# Antibody Fv replacements against ribosomal protein bL25

The target is the large ribosomal subunit protein bL25 (L25 domain-containing protein) from Paenibacillaceae.

Target sequence: MSTCFQALQRMPMNRAGLKRLRNSGRLPAIVFGSETENVQIHLCAKEFGRWMRTGEGGMIRLNLENHGPMVVSLEAVQRDPVTQDYLHADFIRVKEEEIAQA

Starting Fv, numbered sequentially along each chain: VH: QVQLVQSGAEVKKPGSSVKVSCKASGGNLKYLRLSWVRQAPGQGLEYLGWILISSGTTKYNEKFKGRVTITADKSTSTAYMELSSLRSEDTAVYYCARNKGGGGGGGDRFAYWGQGTMVTVSS VL: DVVMTQSPLSLPVTLGQPASISCRSSQSLENYYGEYELYWFQQRPGQSPRRLIYKVSNRDSGVPDRFSGSGSGTDFTLKISRVEAEDVGVYYCMQGLNLTATFGQGTKLEIK

This is the structural model for those sequences.
């Protein structure tokens, strides 16, 4: 019921690097921090696609190695207009106070 | 069809506050972000901030931090913008704008705009 | 803070002629994906703004193909290949880096 993605931090990449990452089955993404630094990550593209098809929406959990779990909201997604593949996703970290109210 | 309907015009005295509403309907309402932009008479557009309806997460333009508060009612897909300590310089049309929502393609920001709400602060 | 500078601020154009609007940012608008967060809006007299172009060159649905956008880094351009009467209004560029927004001053397009 609760959605949790396993995520890995990534170094900045150029367009060619991002294409190779996608070709390996990973979705490039960013987590915007409200009071912390932004973190560039990647996660399983197939799992993300399955979650998107459920239409569940709302807050999700990311399990990011060396950062522990965090709660995020999906901000934006880009899809290839022909293949419908997800190209990248933007998340924003939810503050602890907002989590308690959710 | 996508609609953003804002509350009606307001006339306020300096030092008071105003709260403008913006209700989204139509289109995909998942992952809805409502943004606020104002335009003083004869002037350009000025960003105030945004709210994610589902989580209540906000981000503000630093120029207005401390005077602007953005809240939401997710059951009605409505955002509210409150501006406090009003001055004559705050006289403007206040717009809300939204993303496309859902898992839409690129270009998700400021895709649709409300009709605007005139706020007049008379000194 | 990112500063957005448009030129010209006033643009009188003869019907049927091309028009070009420049937008310059104080820093690169490149996001974490190698895309540029630059947007164009049109505001016709008495109306709310309408988005024309997102991420430099992508036209929104319903925007005529006479509108095109280009640029990279800090320098961006909106072109109208053949100005029509309905194009009268004010055009704004906007930067969208890091979930923020900053508009240019606007360019008022008028028919001579």
């Amino acid at each position: 019921m609760s959605t949790c993605f396993q995520a890995l931090q990534r170094m900045p990449m150029n367009r060619a690097g991002l294409k190779r990452l996608r070709n390996s089955g990973r979705l490039p993404a960013i987590v915007f921090g409200s009071e912390t630094e932004n973190v560039q990550i990647h996660l399983c593209a197939k799992e993300f696609g399955r979650w998107m098809r459920t239409g569940e929406g709302g807050m999700i959990r990311l399990n990011l190695e060396n950062h522990g779990p965090m709660v995020v909201s999906l901000e934006a997604v880009q899809r290839d207009p022909v293949t419908q593949d997800y190209l990248h996703a933007d998340f924003i970290r939810v503050k602890e106070e907002e989590i308690a109210q959710a | 069809q996508v609609q953003l309907v804002q509350s009606g015009a307001e006339v306020k005295k300096p030092g008071s506050s105003v709260k403008v509403s913006c209700k989204a309907s139509g289109g995909n309402l998942k992952y809805l972000r409502l943004s606020w932009v104002r335009q003083a008479p004869g002037q350009g557009l000025e960003y105030l901030g945004w709210i994610l309806i589902s989580s209540g997460t906000t981000k503000y333009n630093e120029k207005f931090k401390g005077r602007v508060t953005i809240t939401a009612d997710k059951s009605t897909s409505t955002a509210y913008m409150e501006l406090s300590s009003l001055r004559s310089e705050d006289t403007a049309v206040y717009y809300c704008a939204r993303n496309k929502g859902g898992g839409g393609g690129g270009g998700d920001r400021f895709a649709y705009w409300g009709q605007g709400t005139m706020v007049t602060v008379s000194s | 803070d990112v500063v957005m500078t448009q030129s010209p601020l006033s643009l009188p154009v003869t019907l049927g002629q091309p028009a070009s609007i420049s937008c310059r940012s104080s820093q690169s608008l490149e996001n974490y994906y190698g895309e540029y967060e630059l947007y164009w809006f049109q505001q016709r007299p008495g109306q709310s703004p309408r988005r024309l172009i997102y991420k430099v060159s992508n036209r929104d649905s319903g925007v005529p193909d006479r509108f095109s956008g280009s640029g990279s880094g800090t320098d961006f351009t909106l072109k109208i290949s053949r100005v029509e009467a309905e194009d009268v209004g004010v055009y704004y560029c906007m930067q969208g880096l890091n979930l923020t927004a900053t508009f240019g001053q606007g360019t008022k397009l008028e028919i001579k």

All structures and binding outcomes here are computed predictions, not measurements.

## Design 1: heavy-chain K to T at position 100

There is reason to expect that K to T at position 100 makes binding much stronger. Neither side chain in CDR-H3 holds a steady target contact, so the effect is probably indirect, perhaps through loop shape.

Heavy-chain N99 gains a hydrogen bond to target E75, light-chain N98 bonds to target N38, and light-chain L99 settles against E75. Heavy-chain Y31, L52 and T57 give up some contact. This design becomes the incumbent.

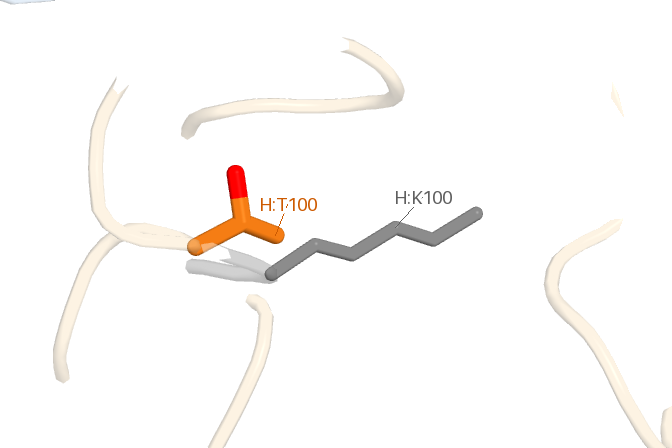
Heavy-chain K to T at position 100, old side chain gray and new orange, with no target residue (otherwise blue) near enough to draw. Each close-up shows one of several predicted models, with close polar atoms joined by dashes; some don't hold up in repeat predictions, and the text doesn't count them.

## Design 2: heavy-chain G to V at position 103

When G to V at position 103 is applied, predicted binding should stay about the same. This CDR-H3 glycine grazes target M52 and L74, and valine only brushes M52, so its extra hydrophobic surface finds little use. The incumbent stays.

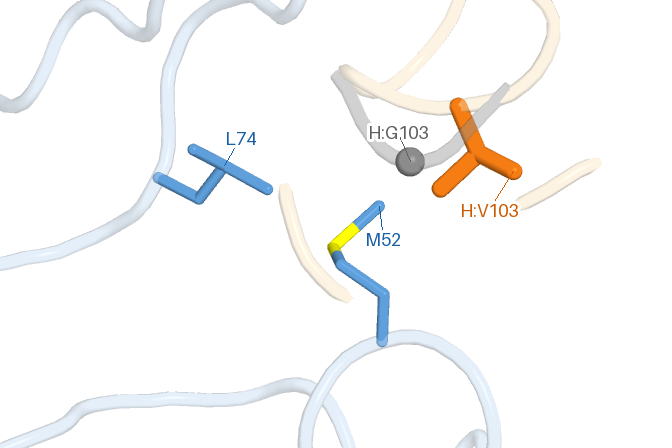
Heavy-chain G to V at position 103, with target M52 and L74.

## Design 3: light-chain L to G at position 99

With L to G at position 99, the binder's predicted hold is far weaker. The CDR-L3 leucine rests against target F32, E75 and I92, packing that glycine cannot supply. That is a plausible cause, though the variant cannot be placed reliably on the target. Leucine stays.

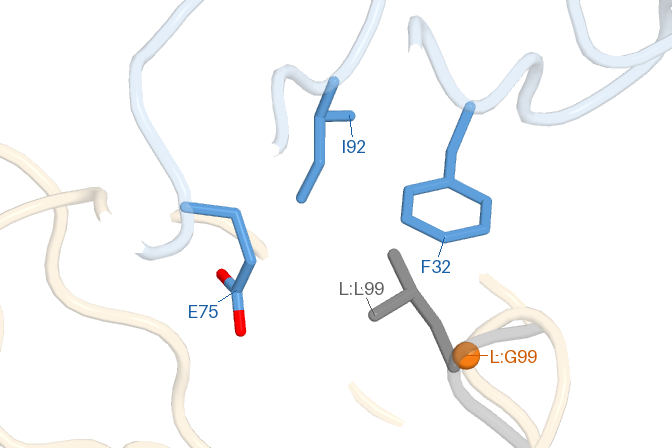
Light-chain L to G at position 99, overlaid on the earlier pose with target F32, E75 and I92.

## Design 4: heavy-chain G to K at position 102

Under G to K at position 102, interaction is predicted to be strongly disfavoured. The CDR-H3 glycine skims target L74, E75 and V77. Lysine finds no lasting partner, even with acidic E75 nearby, and heavy-chain N99 loses its bond to E75. The loop may need glycine's small size or flexibility, and the incumbent keeps it.

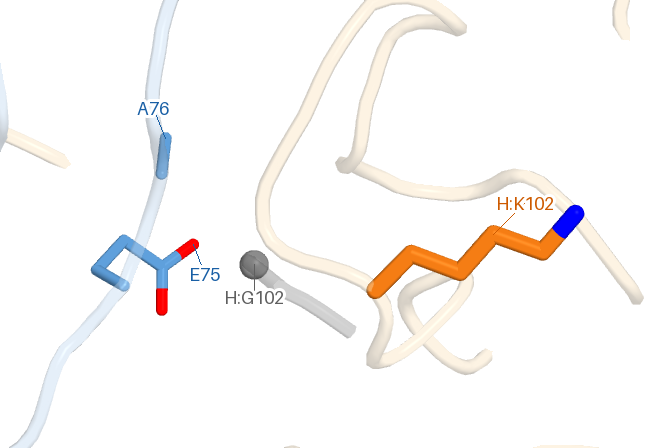
Heavy-chain G to K at position 102, near target E75 and A76.

## Design 5: heavy-chain N to P at position 99

If N to P at position 99 is made, binding is expected to be far poorer. Proline drops asparagine's hydrogen bond to target E75 and may distort the base of CDR-H3. Heavy-chain Y31 also leaves target W51 and L74, picking up M59. The replacement is discarded.

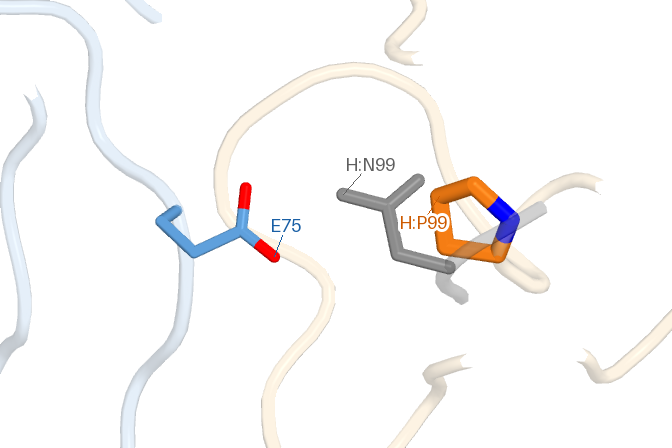
Heavy-chain N to P at position 99, with target E75.

## Design 6: light-chain Y to K at position 32

For Y to K at position 32, the prediction is greatly weakened binding. The CDR-L1 tyrosine lies against target I30 and Q40 and hydrogen-bonds to N38. A flexible, charged lysine probably substitutes poorly for that ring, although its own placement is too uncertain to interpret. The incumbent stands.

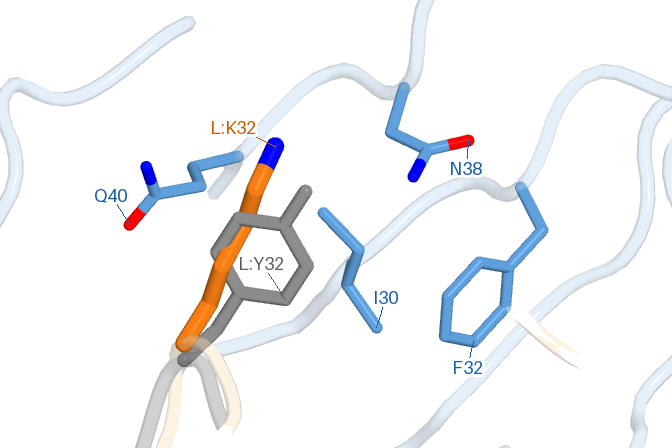
Light-chain Y to K at position 32, overlaid on the earlier pose with target I30, F32, N38 and Q40.

## Design 7: heavy-chain L to Y at position 52

There is reason to expect that L to Y at position 52 weakens binding. The CDR-H2 leucine sits loosely by target S73, I92 and V94. Tyrosine presses against G58, S73, L74 and E75 and bonds to the L74 backbone.

However, the pose moves, breaking the bonds from heavy-chain N99 to target E75 and light-chain N98 to target N38. Accommodating the ring may cost more than it gains, and it is not kept.

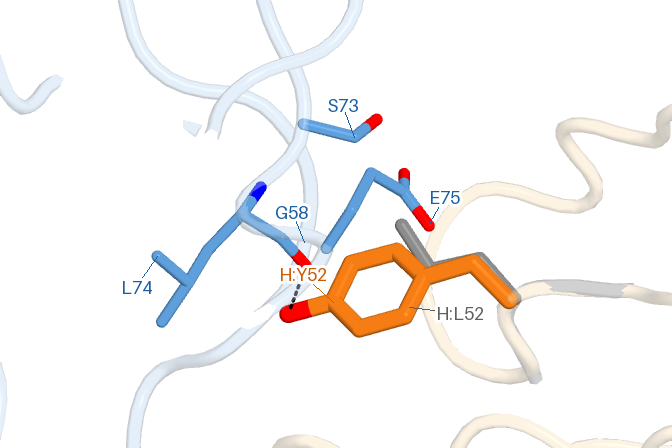
Heavy-chain L to Y at position 52, with target G58, S73, L74 and E75 and the old binder overlaid on the new pose.

## Design 8: heavy-chain G to S at position 105

When G to S at position 105 is applied, modelled binding should remain much as it is. Glycine has only a glancing contact with target V77 and serine makes no steady one, so little seems at stake in this CDR-H3 replacement. Glycine is retained.

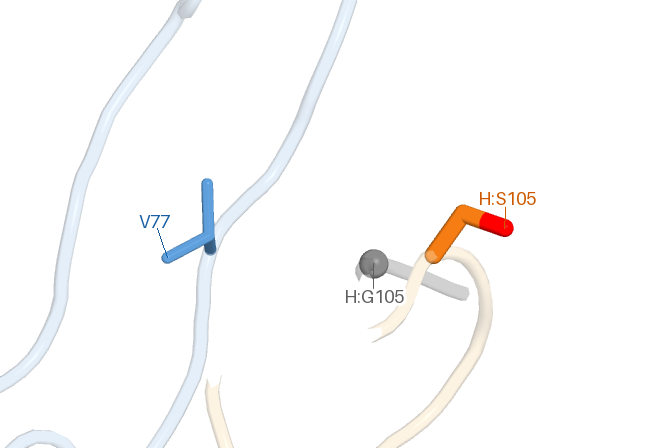
Heavy-chain G to S at position 105, near target V77.

## Design 9: heavy-chain R to I at position 33

With R to I at position 33, the computed hold on the target is much weaker. The CDR-H1 arginine forms a salt bridge with target E75. Isoleucine still touches that glutamate but cannot balance its charge, which likely explains the drop. Heavy-chain N99 and light-chain L99 lose their E75 contacts too. Arginine stays.

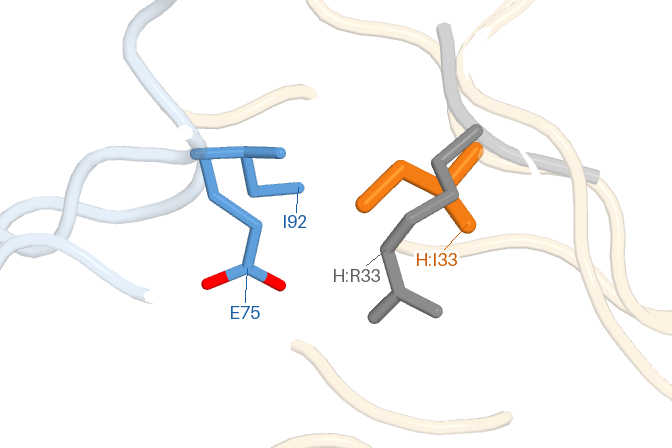
Heavy-chain R to I at position 33, with target E75 and I92.

## Design 10: light-chain Y to N at position 32

Under Y to N at position 32, interaction is expected to be heavily disfavoured. Asparagine still meets target I30 and Q40 but lacks the bond to N38, and the light-chain G34 backbone loses target R15. Together with the lysine result, this suggests that tyrosine's reach and ring matter. The incumbent remains.

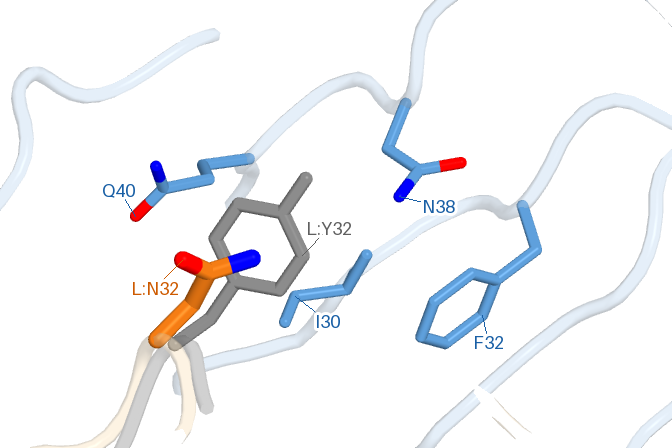
Light-chain Y to N at position 32, with target I30, F32, N38 and Q40.

## Design 11: light-chain Y to Q at position 33

If Y to Q at position 33 is made, predicted binding is poorer. This CDR-L1 tyrosine nestles among target L18, P28, A29, I30 and H88, hydrogen-bonding to D90 and the backbones of I30 and A89. Glutamine merely leans on Q78 and H88, apparently unable to fill the site. Tyrosine is kept.

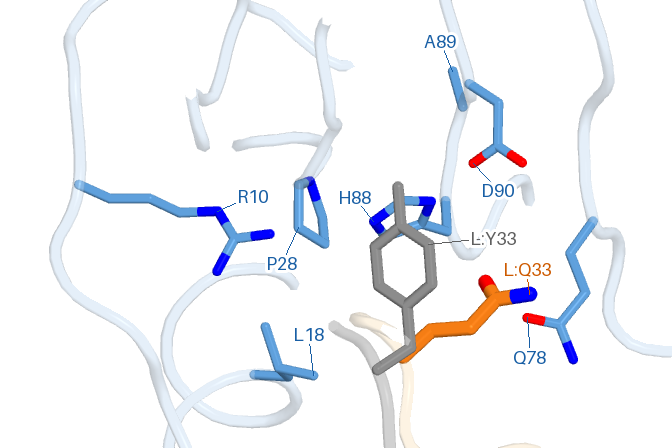
Light-chain Y to Q at position 33, with target residues including P28, Q78, H88 and D90.

## Design 12: heavy-chain T to N at position 57

For T to N at position 57, computed binding is much weaker than the incumbent's. This CDR-H2 position trades a hydrogen bond to target E98 for one to E75, and the binder repositions. Despite new contacts elsewhere, heavy-chain W50 and S55 come off target I92 and V94. Asparagine may draw the loop into a poorer arrangement, and it is dropped.

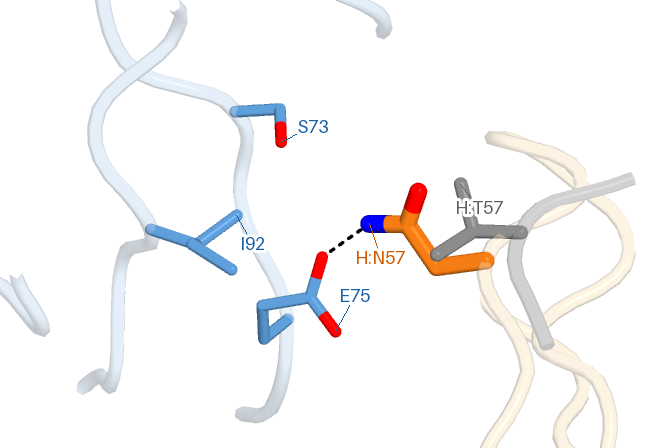
Heavy-chain T to N at position 57, with target S73, E75 and I92 and the old binder overlaid on the new pose.

## Design 13: heavy-chain L to I at position 52

There is reason to expect that L to I at position 52 strengthens binding. Where leucine sits loosely, isoleucine fits against target S73 and E75, suggesting that its branching suits the site without tyrosine's bulk.

As the pose adjusts, heavy-chain Y31 gains target M52 and a bond to the W51 backbone, and heavy-chain W50 meets E75. Heavy-chain N99 loses its E75 bond, so that bond appears dispensable. This design, which also carries T100, becomes the incumbent.

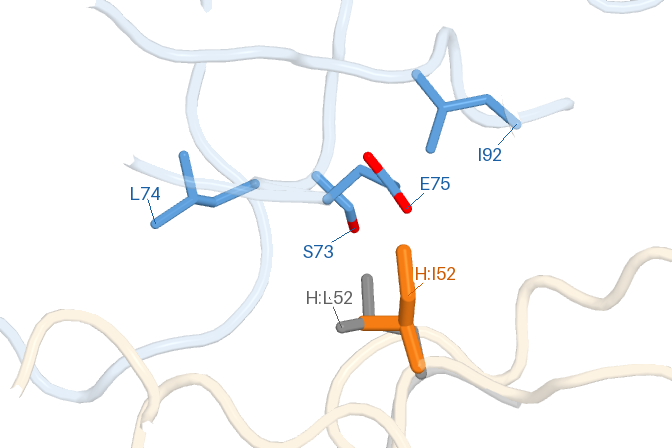
Heavy-chain L to I at position 52, with target S73, L74, E75 and I92 and the old binder overlaid on the new pose.

## Design 14: heavy-chain G to K at position 103

When G to K at position 103 is applied, predicted binding should weaken. Glycine now just brushes target R79, whereas lysine lies along W51 and M52 and bonds to the W51 and E56 backbones. In the altered pose, heavy-chain K30 and Y31 lose contacts with E56 and W51, so lysine seems to compete with CDR-H1. Glycine stays.

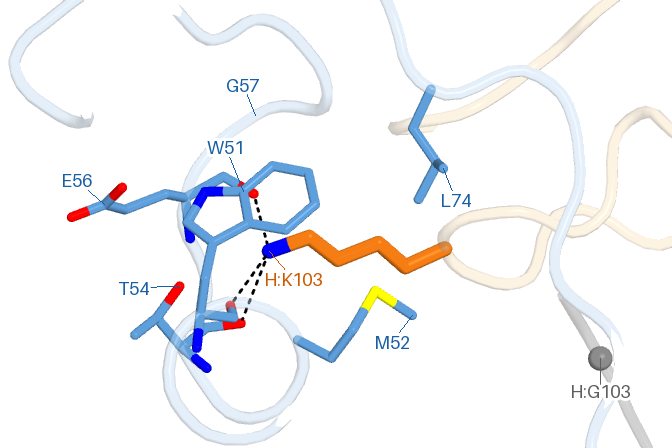
Heavy-chain G to K at position 103, with target W51, M52 and E56 and the old binder overlaid on the new pose.

## Design 15: heavy-chain S to N at position 55

With S to N at position 55, the modelled hold is far weaker. Asparagine keeps this CDR-H2 position against target M59 and adds V94, but forfeits serine's hydrogen bond to S73. Heavy-chain Y31 also loses its bond to target W51 and its M52 packing. The larger amide may fit poorly, and serine remains.

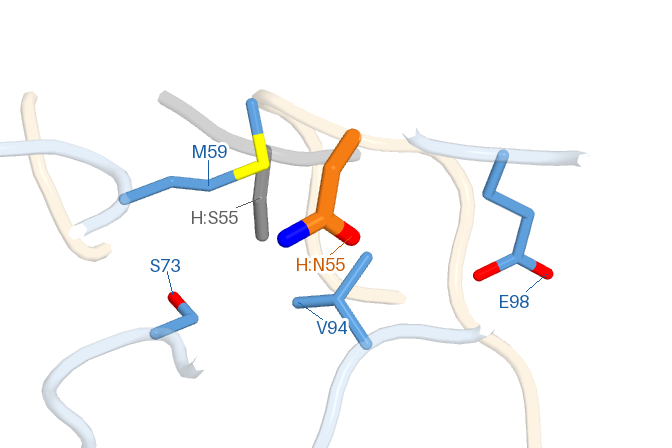
Heavy-chain S to N at position 55, with target M59, S73, V94 and E98.

## Design 16: heavy-chain D to G at position 108

Under D to G at position 108, interaction is predicted to be disfavoured. The aspartate contacts target V77 and bonds to its backbone, while glycine only skims E75 and A76. CDR-H1 contacts also rearrange. Aspartate probably helps anchor CDR-H3, and the incumbent keeps it.

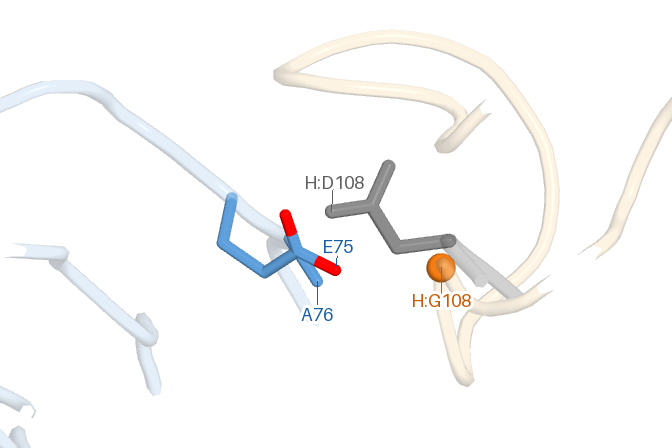
Heavy-chain D to G at position 108, with target E75 and A76 and the old binder overlaid on the new pose.

## Design 17: light-chain Y to R at position 33

If Y to R at position 33 is made, binding is expected to be much poorer. Arginine forms a salt bridge with target D90 and touches Q78 and H88, but the binder shifts. Tyrosine's packing against target P28 and A29 disappears, as do its bonds to the I30 and A89 backbones. Charge pairing apparently cannot replace that fit, so the incumbent stands.

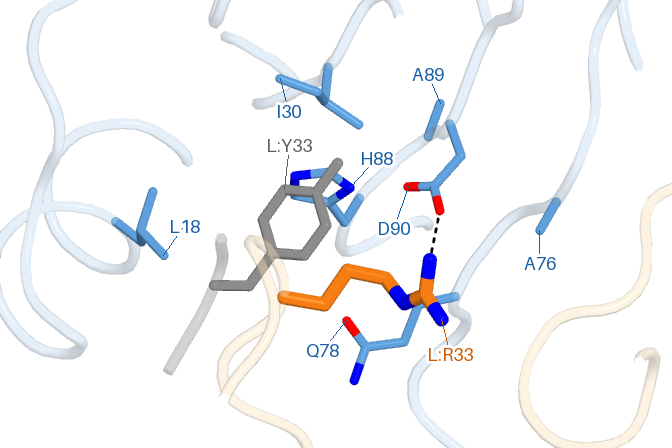
Light-chain Y to R at position 33, with target residues including I30, Q78, H88 and D90.

## Heavy-chain T100 and I52 together

The best design overall is design 13, combining heavy-chain K to T at position 100 and L to I at position 52. It is predicted to bind far better than the start, with a confidently modelled interface.

Final sequence: VH: QVQLVQSGAEVKKPGSSVKVSCKASGGNLKYLRLSWVRQAPGQGLEYLGWIIISSGTTKYNEKFKGRVTITADKSTSTAYMELSSLRSEDTAVYYCARNTGGGGGGGDRFAYWGQGTMVTVSS VL: DVVMTQSPLSLPVTLGQPASISCRSSQSLENYYGEYELYWFQQRPGQSPRRLIYKVSNRDSGVPDRFSGSGSGTDFTLKISRVEAEDVGVYYCMQGLNLTATFGQGTKLEIK

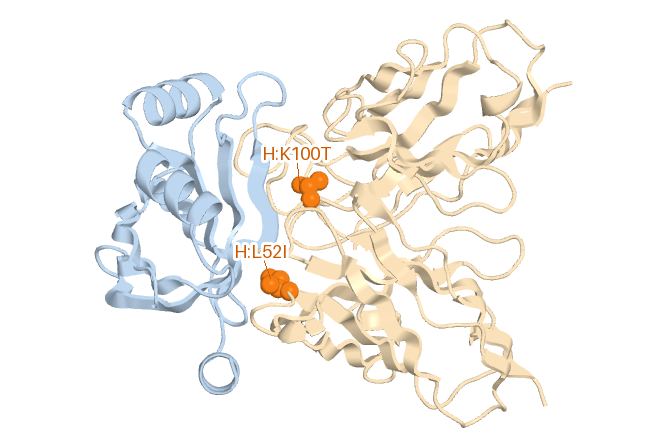
The final complex, target pale blue and binder pale orange, with side chains that differ from the start as orange spheres.

## What this target wants from a binder

The predictions favor tyrosines at light-chain 32 and 33, combining ring packing with hydrogen bonds around target I30, N38 and D90, and hydrophobic light-chain L99 against target F32. They favor positive charge at heavy-chain 33, facing target E75. Heavy-chain R109 also pairs with E75 and D90 in the final model, though it is untested.

Elsewhere on the heavy chain, they favor compact, branched I52, small hydroxyl-bearing S55 and T57, and D108 against the target backbone. CDR-H3 does better with threonine than lysine at 100, and with N99 and G102 retained.

They argue against lysine at heavy-chain 102 or 103, proline at heavy-chain 99, and tyrosine at heavy-chain 52. A side chain that gains contacts of its own can still lower predicted binding when the rest of the interface pays for them.